# Fitting a minibinder to the putative homing endonuclease P-TflXVII

Our target is P-TflXVII, a putative homing endonuclease from Tequintavirus, although the sequence here may be just one domain of it. The site is a largely helical surface, with hydrophobic side chains in the middle and polar and charged ones around the rim.

Here is the target: MSLYKAYILANRDLTKIPKRTKIGISVNPHNRIQTLNLDNIVYRGFDDLYVYGIYETHNPRDLEAAAHIYFKKYRCNLKGFEGCTEFFDIHPLLAERFLLNTGAKKIYDPNTNLEEEV

And here is our 77-residue starting binder: QVILSEEQIKALRALVRAMINGDPSPPLFPEEMSKEVSKVILKAIRKFAKKIEKGKFDPEEIEKEFNEFVKKYQVEQ

Folding the sequences together gives this model.
């Protein structure tokens, strides 16, 4: 079992165009998001991201790779920070459907769960 | 060797067809997957998404390649 979890970040304001939905994997997604938000300050305009969901998966690296190629034509053209090629102009629900439909299980949802300590 | 169920193959085929048609909403798989089944499903997605993303593909050839791909994961009759 891998310690990596999949996660989706989304804009808090989903009416923005383009959307900036991130699909990634991390051992600690909450800690990874703190690091990413620090980088966003450096290149501006990305201070509204939040965790849309965290997911368990048997194959985190394969899942991430598959998601990224599946959504590649929607990739945002961002530059200058770590993970900038992993944002997509899609509604986060579509990213979530991809993860769930390919075998991941949602273990964190900010809208229905209080934050859980692991 | 990993064996995919008929339901899993049907769902995977629908997903490949969604990619062909440019529909980003993948269909649901019918049940939880083992690690081994999940790996095969993700491998297939990567393979066909790369071919389709390149932008010059023949939908009928993709279907043919899909049928050949899944043969490795079916019980021979």
């Amino acid at each position: 079992m891998s310690l990596y979890k999949a996660y989706i970040l989304a804009n808090r304001d989903l009416t923005k165009i383009p959307k900036r939905t991130k699909i990634g994997i991390s051992v600690n997604p909450h800690n990874r998001i703190q690091t990413l938000n620090l980088d966003n300050i450096v290149y501006r305009g990305f201070d509204d991201l939040y965790v849309y969901g965290i997911y368990e998966t048997h194959n985190p690296r394969d899942l991430e790779a598959a998601a990224h190629i599946y959504f590649k034509k929607y990739r945002c053209n961002l530059k200058g920070f770590e993970g900038c090629t992993e944002f997509f102009d899609i509604h986060p629900l579509l990213a979530e459907r991809f993860l769930l439909n390919t075998g991941a299980k949602k273990i964190y949802d900010p809208n229905t769960n209080l934050e859980e300590e692991v | 060797q990993v064996i995919l169920s008929e339901e899993q193959i049907k769902a995977l085929r629908a997903l490949v067809r969604a990619m062909i048609n440019g529909d980003p909403s993948p269909p649901l798989f019918p049940e939880e997957m083992s690690k081994e089944v999940s790996k095969v499903i993700l491998k297939a997605i990567r393979k066909f998404a790369k071919k389709i993303e390149k932008g010059k593909f023949d939908p009928e050839e993709i279907e043919k390649e899909f049928n050949e791909f899944v043969k490795k994961y079916q019980v021979e009759q």

The binder's second helix lies along the target's Asp62, Ala66 and Ile69, while the long loop before it crosses the target's Tyr70, Phe98 and Asn101. Every structure and binding verdict here comes from computation rather than experiment. We compare each mutant with the best design so far, the incumbent.

## 1. L15A+S25E

L15A+S25E leaves the binder about equally good in the prediction. In the first helix, Leu15 only grazes the target's Tyr70, and alanine loses that touch. In the loop, Glu25 adds a salt bridge to the target's Arg97 and a backbone hydrogen bond to Tyr70. The effects may be small, or may cancel. We keep the starting design.

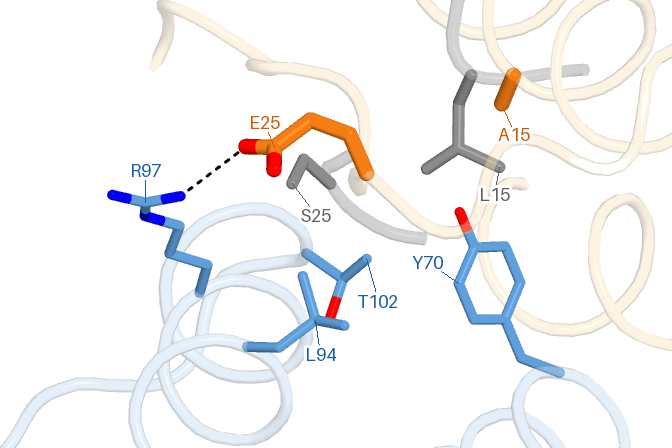
L15A and S25E near the target's Tyr70, Leu94, Arg97 and Thr102, with old side chains gray, new ones orange and target residues blue. Throughout, dashed lines are the polar contacts of just the one model drawn; a bond that most other predictions lack is treated as absent in the text.

## 2. P27N+I45S

With P27N+I45S in place, the binder is predicted to underperform the incumbent by a wide margin. The loop loses Pro27's backbone hydrogen bond to the target's Asn101. In the second helix, Ile45 rests against the target's Phe98, whereas serine merely brushes Ala66 and Thr102. A looser loop or lost hydrophobic packing could each explain it, and we discard both mutations.

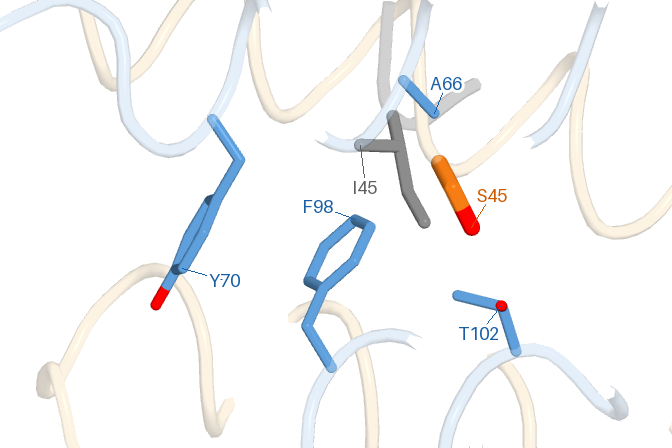
I45S beside the target's Ala66, Tyr70, Phe98 and Thr102.

## 3. I45Y

With I45Y, the binder may well bind the target far less avidly, the model suggests. Tyrosine keeps the contact with the target's Phe98 and also reaches Tyr70 and Thr102, but the binder's Arg46 comes away from the target's Ala65. The ring probably crowds a space that isoleucine already fits, so we keep Ile45.

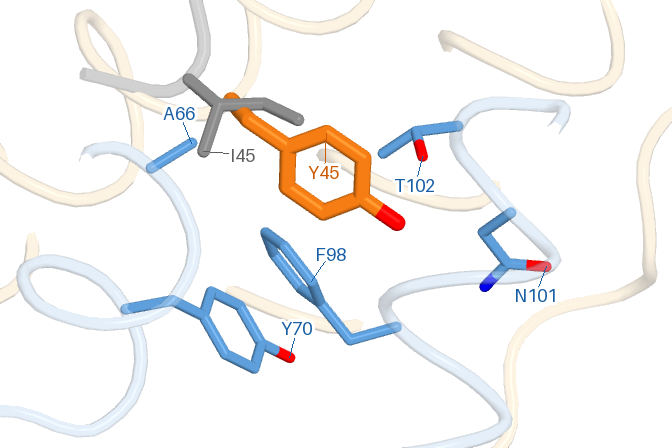
I45Y among the target's Ala66, Tyr70, Phe98, Asn101 and Thr102.

## 4. P26V

The P26V variant shows poorer predicted binding. In the loop, Pro26 lies against the target's Tyr70 and Phe98 and hydrogen-bonds through its backbone to Asn101. Valine touches these and Arg97 too, but lacks that bond, while the binder's Ser25 gains one to Tyr70. In this setting the rearrangement seems a poor trade, and proline stays.

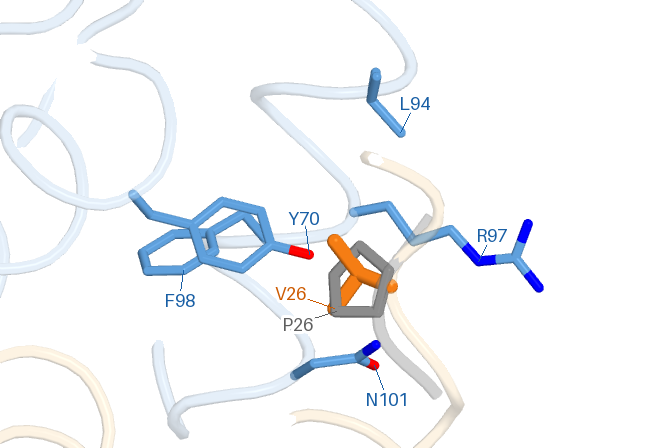
P26V with the target's Tyr70, Leu94, Arg97, Phe98 and Asn101.

## 5. A49V

A49V leaves the binder much weaker in the model. Ala49, on the second helix, sits against the target's Ile69, and valine extends to Tyr70 as well. Meanwhile the binder's Lys50 loses the target's Ile69, and its Pro26 loses Phe98. The branched side chain plausibly wedges apart helices that need to lie close, so alanine remains.

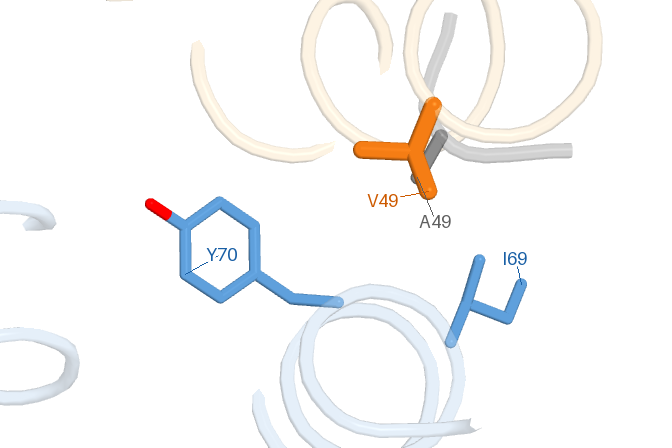
A49V facing the target's Ile69 and Tyr70.

## 6. L42F

With L42F in place, the binder is expected to underperform the incumbent. Leu42, also on the second helix, nestles among the target's Asp62, Leu63, Ala66 and Thr102. Phenylalanine keeps these and adds Asn59. However, the binder's Arg46 lifts off the target's Ala65 and Ala66, and Pro26 loses its bond to Asn101. The extra bulk appears to unsettle the fit, and we retain leucine.

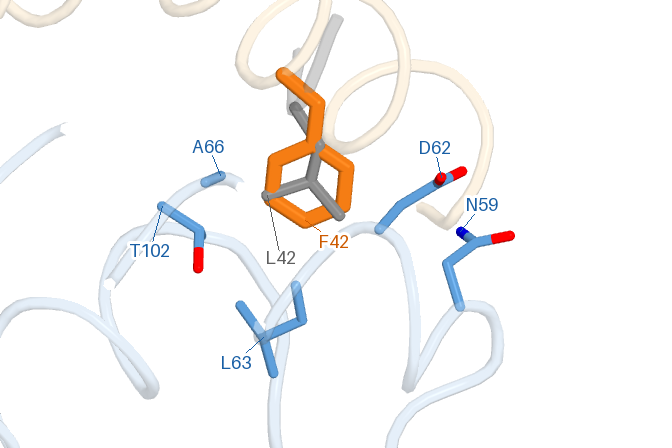
L42F amid the target's Asn59, Asp62, Leu63, Ala66 and Thr102.

## 7. L28I+F29W

With L28I+F29W, the prediction is that the binder may well bind less avidly. Both original loop residues lean on the target's Asn101. Ile28 largely withdraws, while Trp29 stays and adds a backbone hydrogen bond. Elsewhere, the binder's Pro26 and Lys35 lose their backbone bonds to the target's Asn101 and Asn59, respectively. We cannot assign blame to either mutation, and neither is kept.

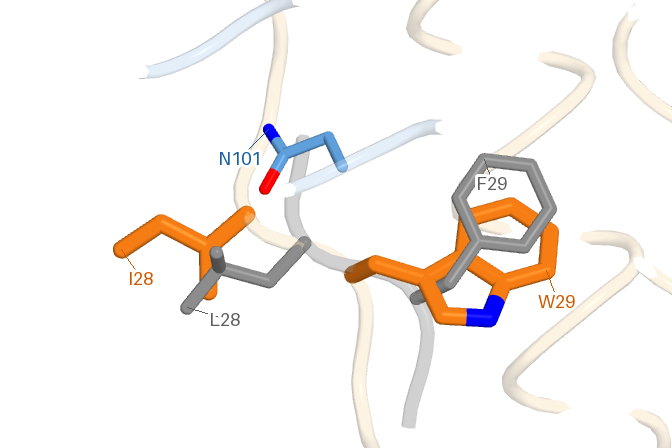
L28I and F29W around the target's Asn101.

## 8. K39S+E53A

The K39S+E53A variant shows essentially unchanged binding in the model. Both positions are on the second helix. Lys39 only skims the target's Asn59 and Asp62, and serine still skims Asn59. Alanine gives up Glu53's contact with the target's Ile69 and its salt bridge to Lys72. Salt bridges at a rim compete with water, which may explain the indifference. The incumbent stands.

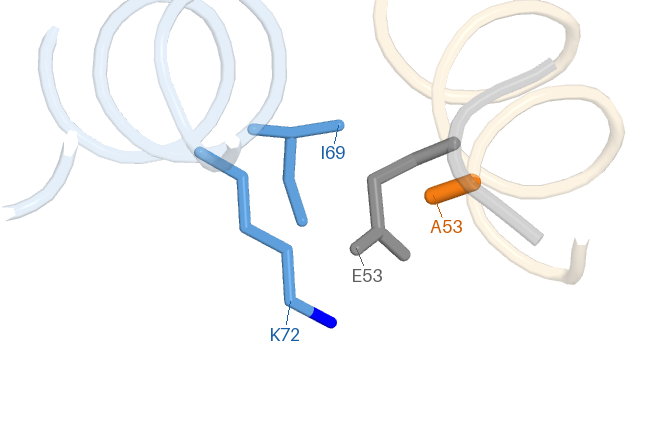
E53A opposite the target's Ile69 and Lys72.

## 9. A11F

A11F leaves the binder stronger, according to the prediction. From the first helix, Ala11 makes no lasting contact, but phenylalanine reaches the target's Asn101. The loop shifts too: Pro26 loses its bond to Asn101 but meets the target's Leu94, Leu28 meets Arg97, and Gly22 forms a backbone hydrogen bond to Tyr74. The ring probably fills an empty space beside the loop. This mutant becomes the incumbent.

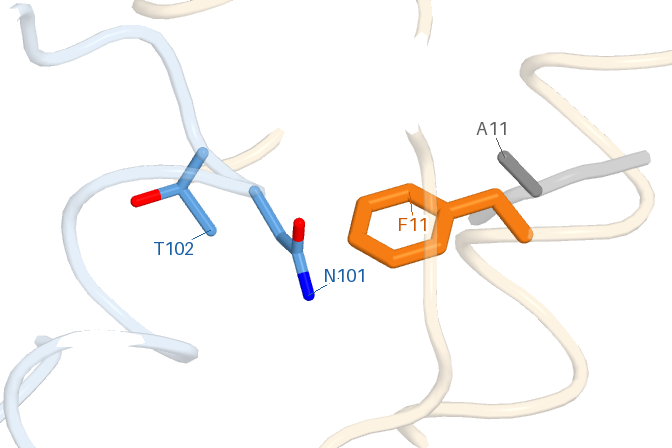
A11F near the target's Asn101 and Thr102.

## 10. D23P

With D23P in place, the binder is predicted to fall far below the incumbent. Asp23 has only a glancing contact with the target's Tyr70, and proline has none that persists. The larger changes are next door, where the binder's Gly22 loses its bond to the target's Tyr74 and Pro26 leaves Tyr70 and Phe98. Proline restricts the backbone and likely distorts this loop, so Asp23 stays.

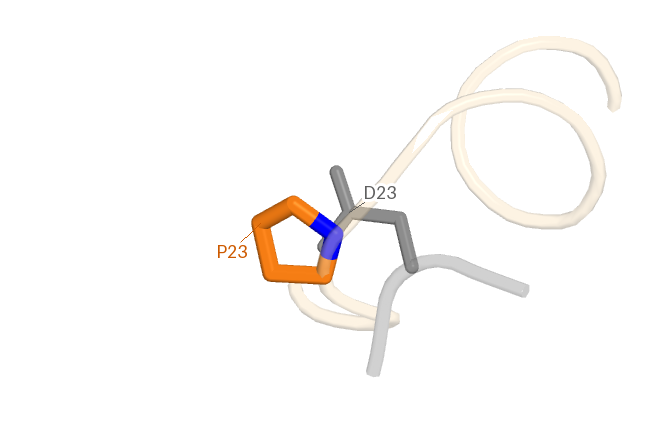
D23P, with no target residue close enough to be drawn.

## 11. M33N

With M33N, the modelled binder may well hold the target far less avidly. Near the loop's end, Met33 lies over the target's Thr102 and Gly103, which asparagine hardly reaches. The binder's Leu42 also loses the target's Ala66. A long, flexible, nonpolar side chain seems to seal this edge in a way a short amide cannot. We keep methionine.

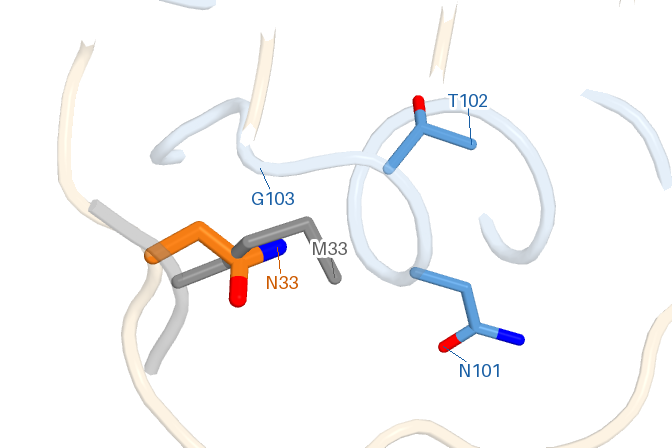
M33N beside the target's Asn101, Thr102 and Gly103.

## 12. P26A

The P26A variant shows weaker computed binding. In this incumbent, Pro26 contacts the target's Tyr70, Leu94, Arg97 and Phe98, while alanine just brushes Tyr70, Arg97 and Asn101. The binder's Ser25 also loses a hydrogen bond to Arg97, and its Phe29 stops resting on Asn101. A methyl group may be too little to support the loop here, and we reject it.

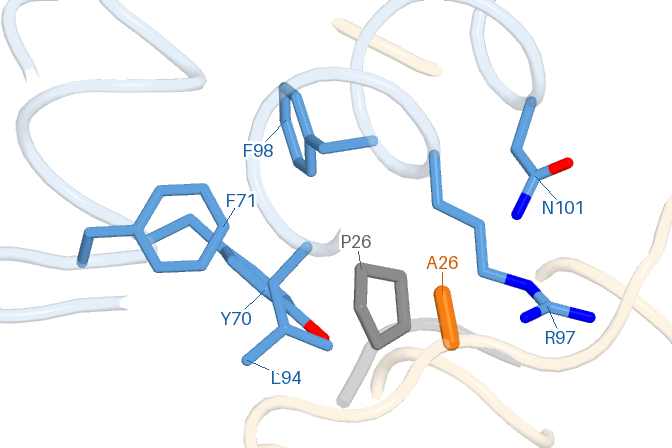
P26A surrounded by the target's Tyr70, Leu94, Arg97, Phe98 and Asn101.

## 13. F29S

F29S leaves predicted binding about where it was. Serine still touches the target's Asn101, though without Phe29's backbone hydrogen bond, and the loop gives up contacts with the target's Leu94 and Arg97. Apparently the aromatic ring is dispensable in this design. With nothing gained, we keep Phe29.

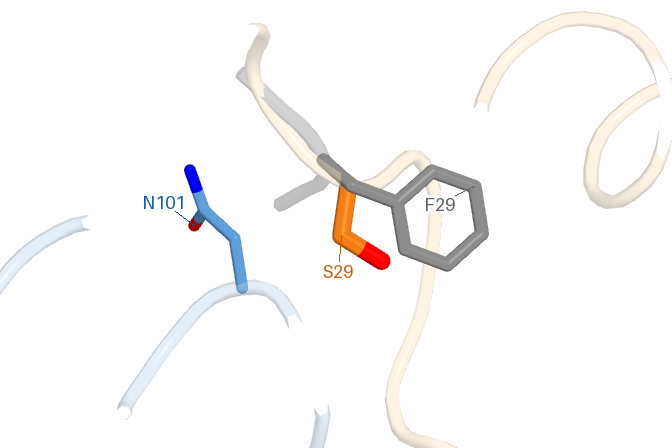
F29S next to the target's Asn101.

## 14. F11L+K35P

With F11L+K35P in place, the binder is predicted to outperform the incumbent. Leu11 still meets the target's Asn101. Pro35, like the lysine, touches the target's His58 and makes a backbone hydrogen bond to Asn59. In the loop, Pro24 trades the target's Leu94 for Phe71, Ser25 releases Arg97, and Pro26 eases off Tyr70.

These contacts don't explain the gain. Leucine may fit more comfortably, or proline may steady the start of the second helix, where it is often welcome. We carry both forward.

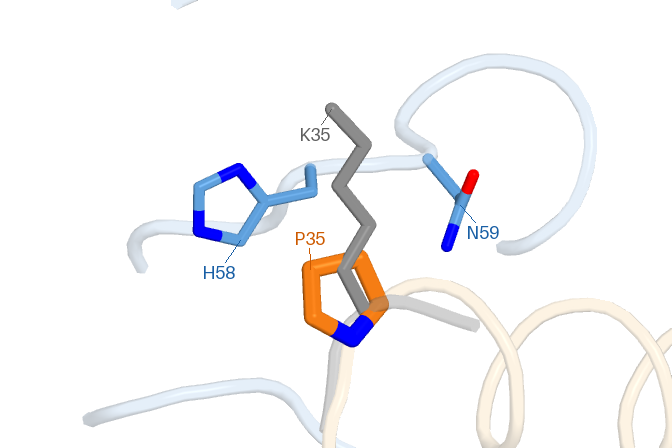
K35P beside the target's His58 and Asn59.

## 15. L11Y

With L11Y, the binder may well bind less avidly, by the model's account. Tyrosine keeps leucine's contact with the target's Asn101 and adds a hydrogen bond to that residue's backbone. The loop contacts that just shifted also revert. Perhaps the hydroxyl costs more to remove from water than its bond repays, or leucine simply fits better than a ring. Leu11 stays.

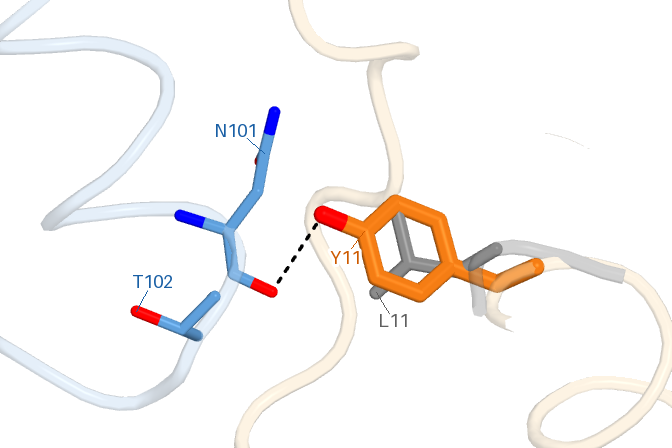
L11Y near the target's Asn101 and Thr102.

## 16. R46G

The R46G variant shows roughly unchanged predicted binding. From the second helix, Arg46 forms a salt bridge with the target's Asp62 and covers Ala65 and Ala66. Glycine loses all that and only grazes Ile69. The contacts don't account for such tolerance, though they suggest this arginine contributes less than it appears to. We keep the incumbent.

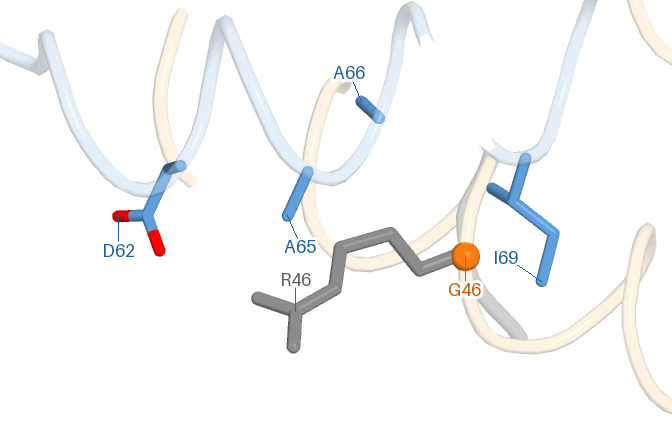
R46G across from the target's Asp62, Ala65, Ala66 and Ile69.

## 17. P26V

P26V, now alongside Leu11 and Pro35, leaves the binder stronger in the prediction. Here proline and valine alike only brush the target's Tyr70, Arg97 and Asn101, but with valine the binder's Pro24 gains a backbone hydrogen bond to Tyr70.

Why does it help now, when it hurt the starting design? Pro26 has already lost its close contacts, so replacing it probably costs little and may let the loop settle. We accept the mutation.

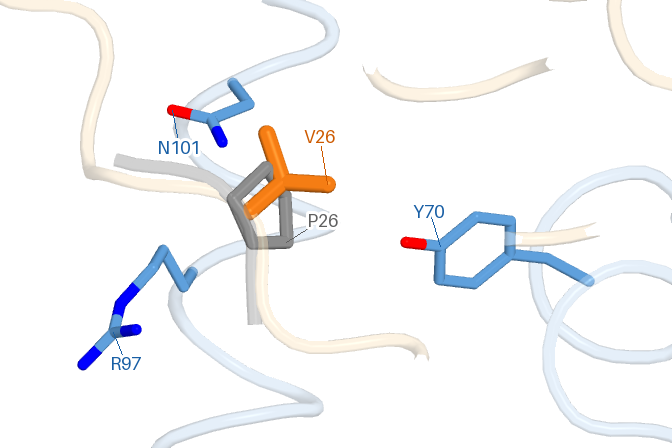
P26V with the target's Tyr70, Arg97 and Asn101.

## What this target wants

Our best design carries A11L+P26V+K35P. It is predicted to bind far better than the starting design, and its modelled interface is a confident one.

Its sequence is: QVILSEEQIKLLRALVRAMINGDPSVPLFPEEMSPEVSKVILKAIRKFAKKIEKGKFDPEEIEKEFNEFVKKYQVEQ

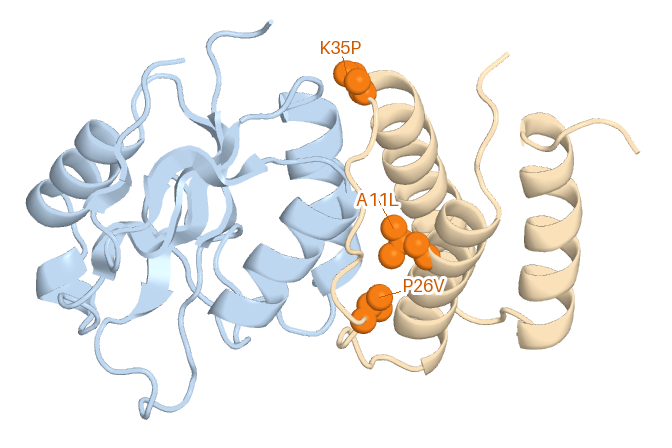
The final complex, with the target pale blue, the binder pale orange and side chains that differ from the start as orange spheres.

The predictions favor a closely fitted hydrophobic face on the binder's second helix: Leu42 among the target's Leu63, Ala66 and Thr102, Ile45 against Tyr70 and Phe98, and a small Ala49 against Ile69. They disfavor extra bulk at all of these positions, even when it adds contacts.

On the first helix, they favor a nonpolar side chain at position 11 that reaches the target's Asn101, with leucine preferred to tyrosine. They also favor a long, nonpolar Met33 over the target's Thr102 and Gly103. Pro35 suits the start of the second helix, though its own contribution is never isolated.

The loop should keep its backbone within bonding reach of the target's Tyr70, Tyr74 and Asn101. The models argue against proline at binder position 23 and alanine at 26, and prefer valine at 26 only in the later design. By contrast, the binder's Phe29 ring and the salt bridges from its Arg46 and Glu53 look optional. Above all, the predictions favor side chains sized to their spaces and a loop shaped to follow the target.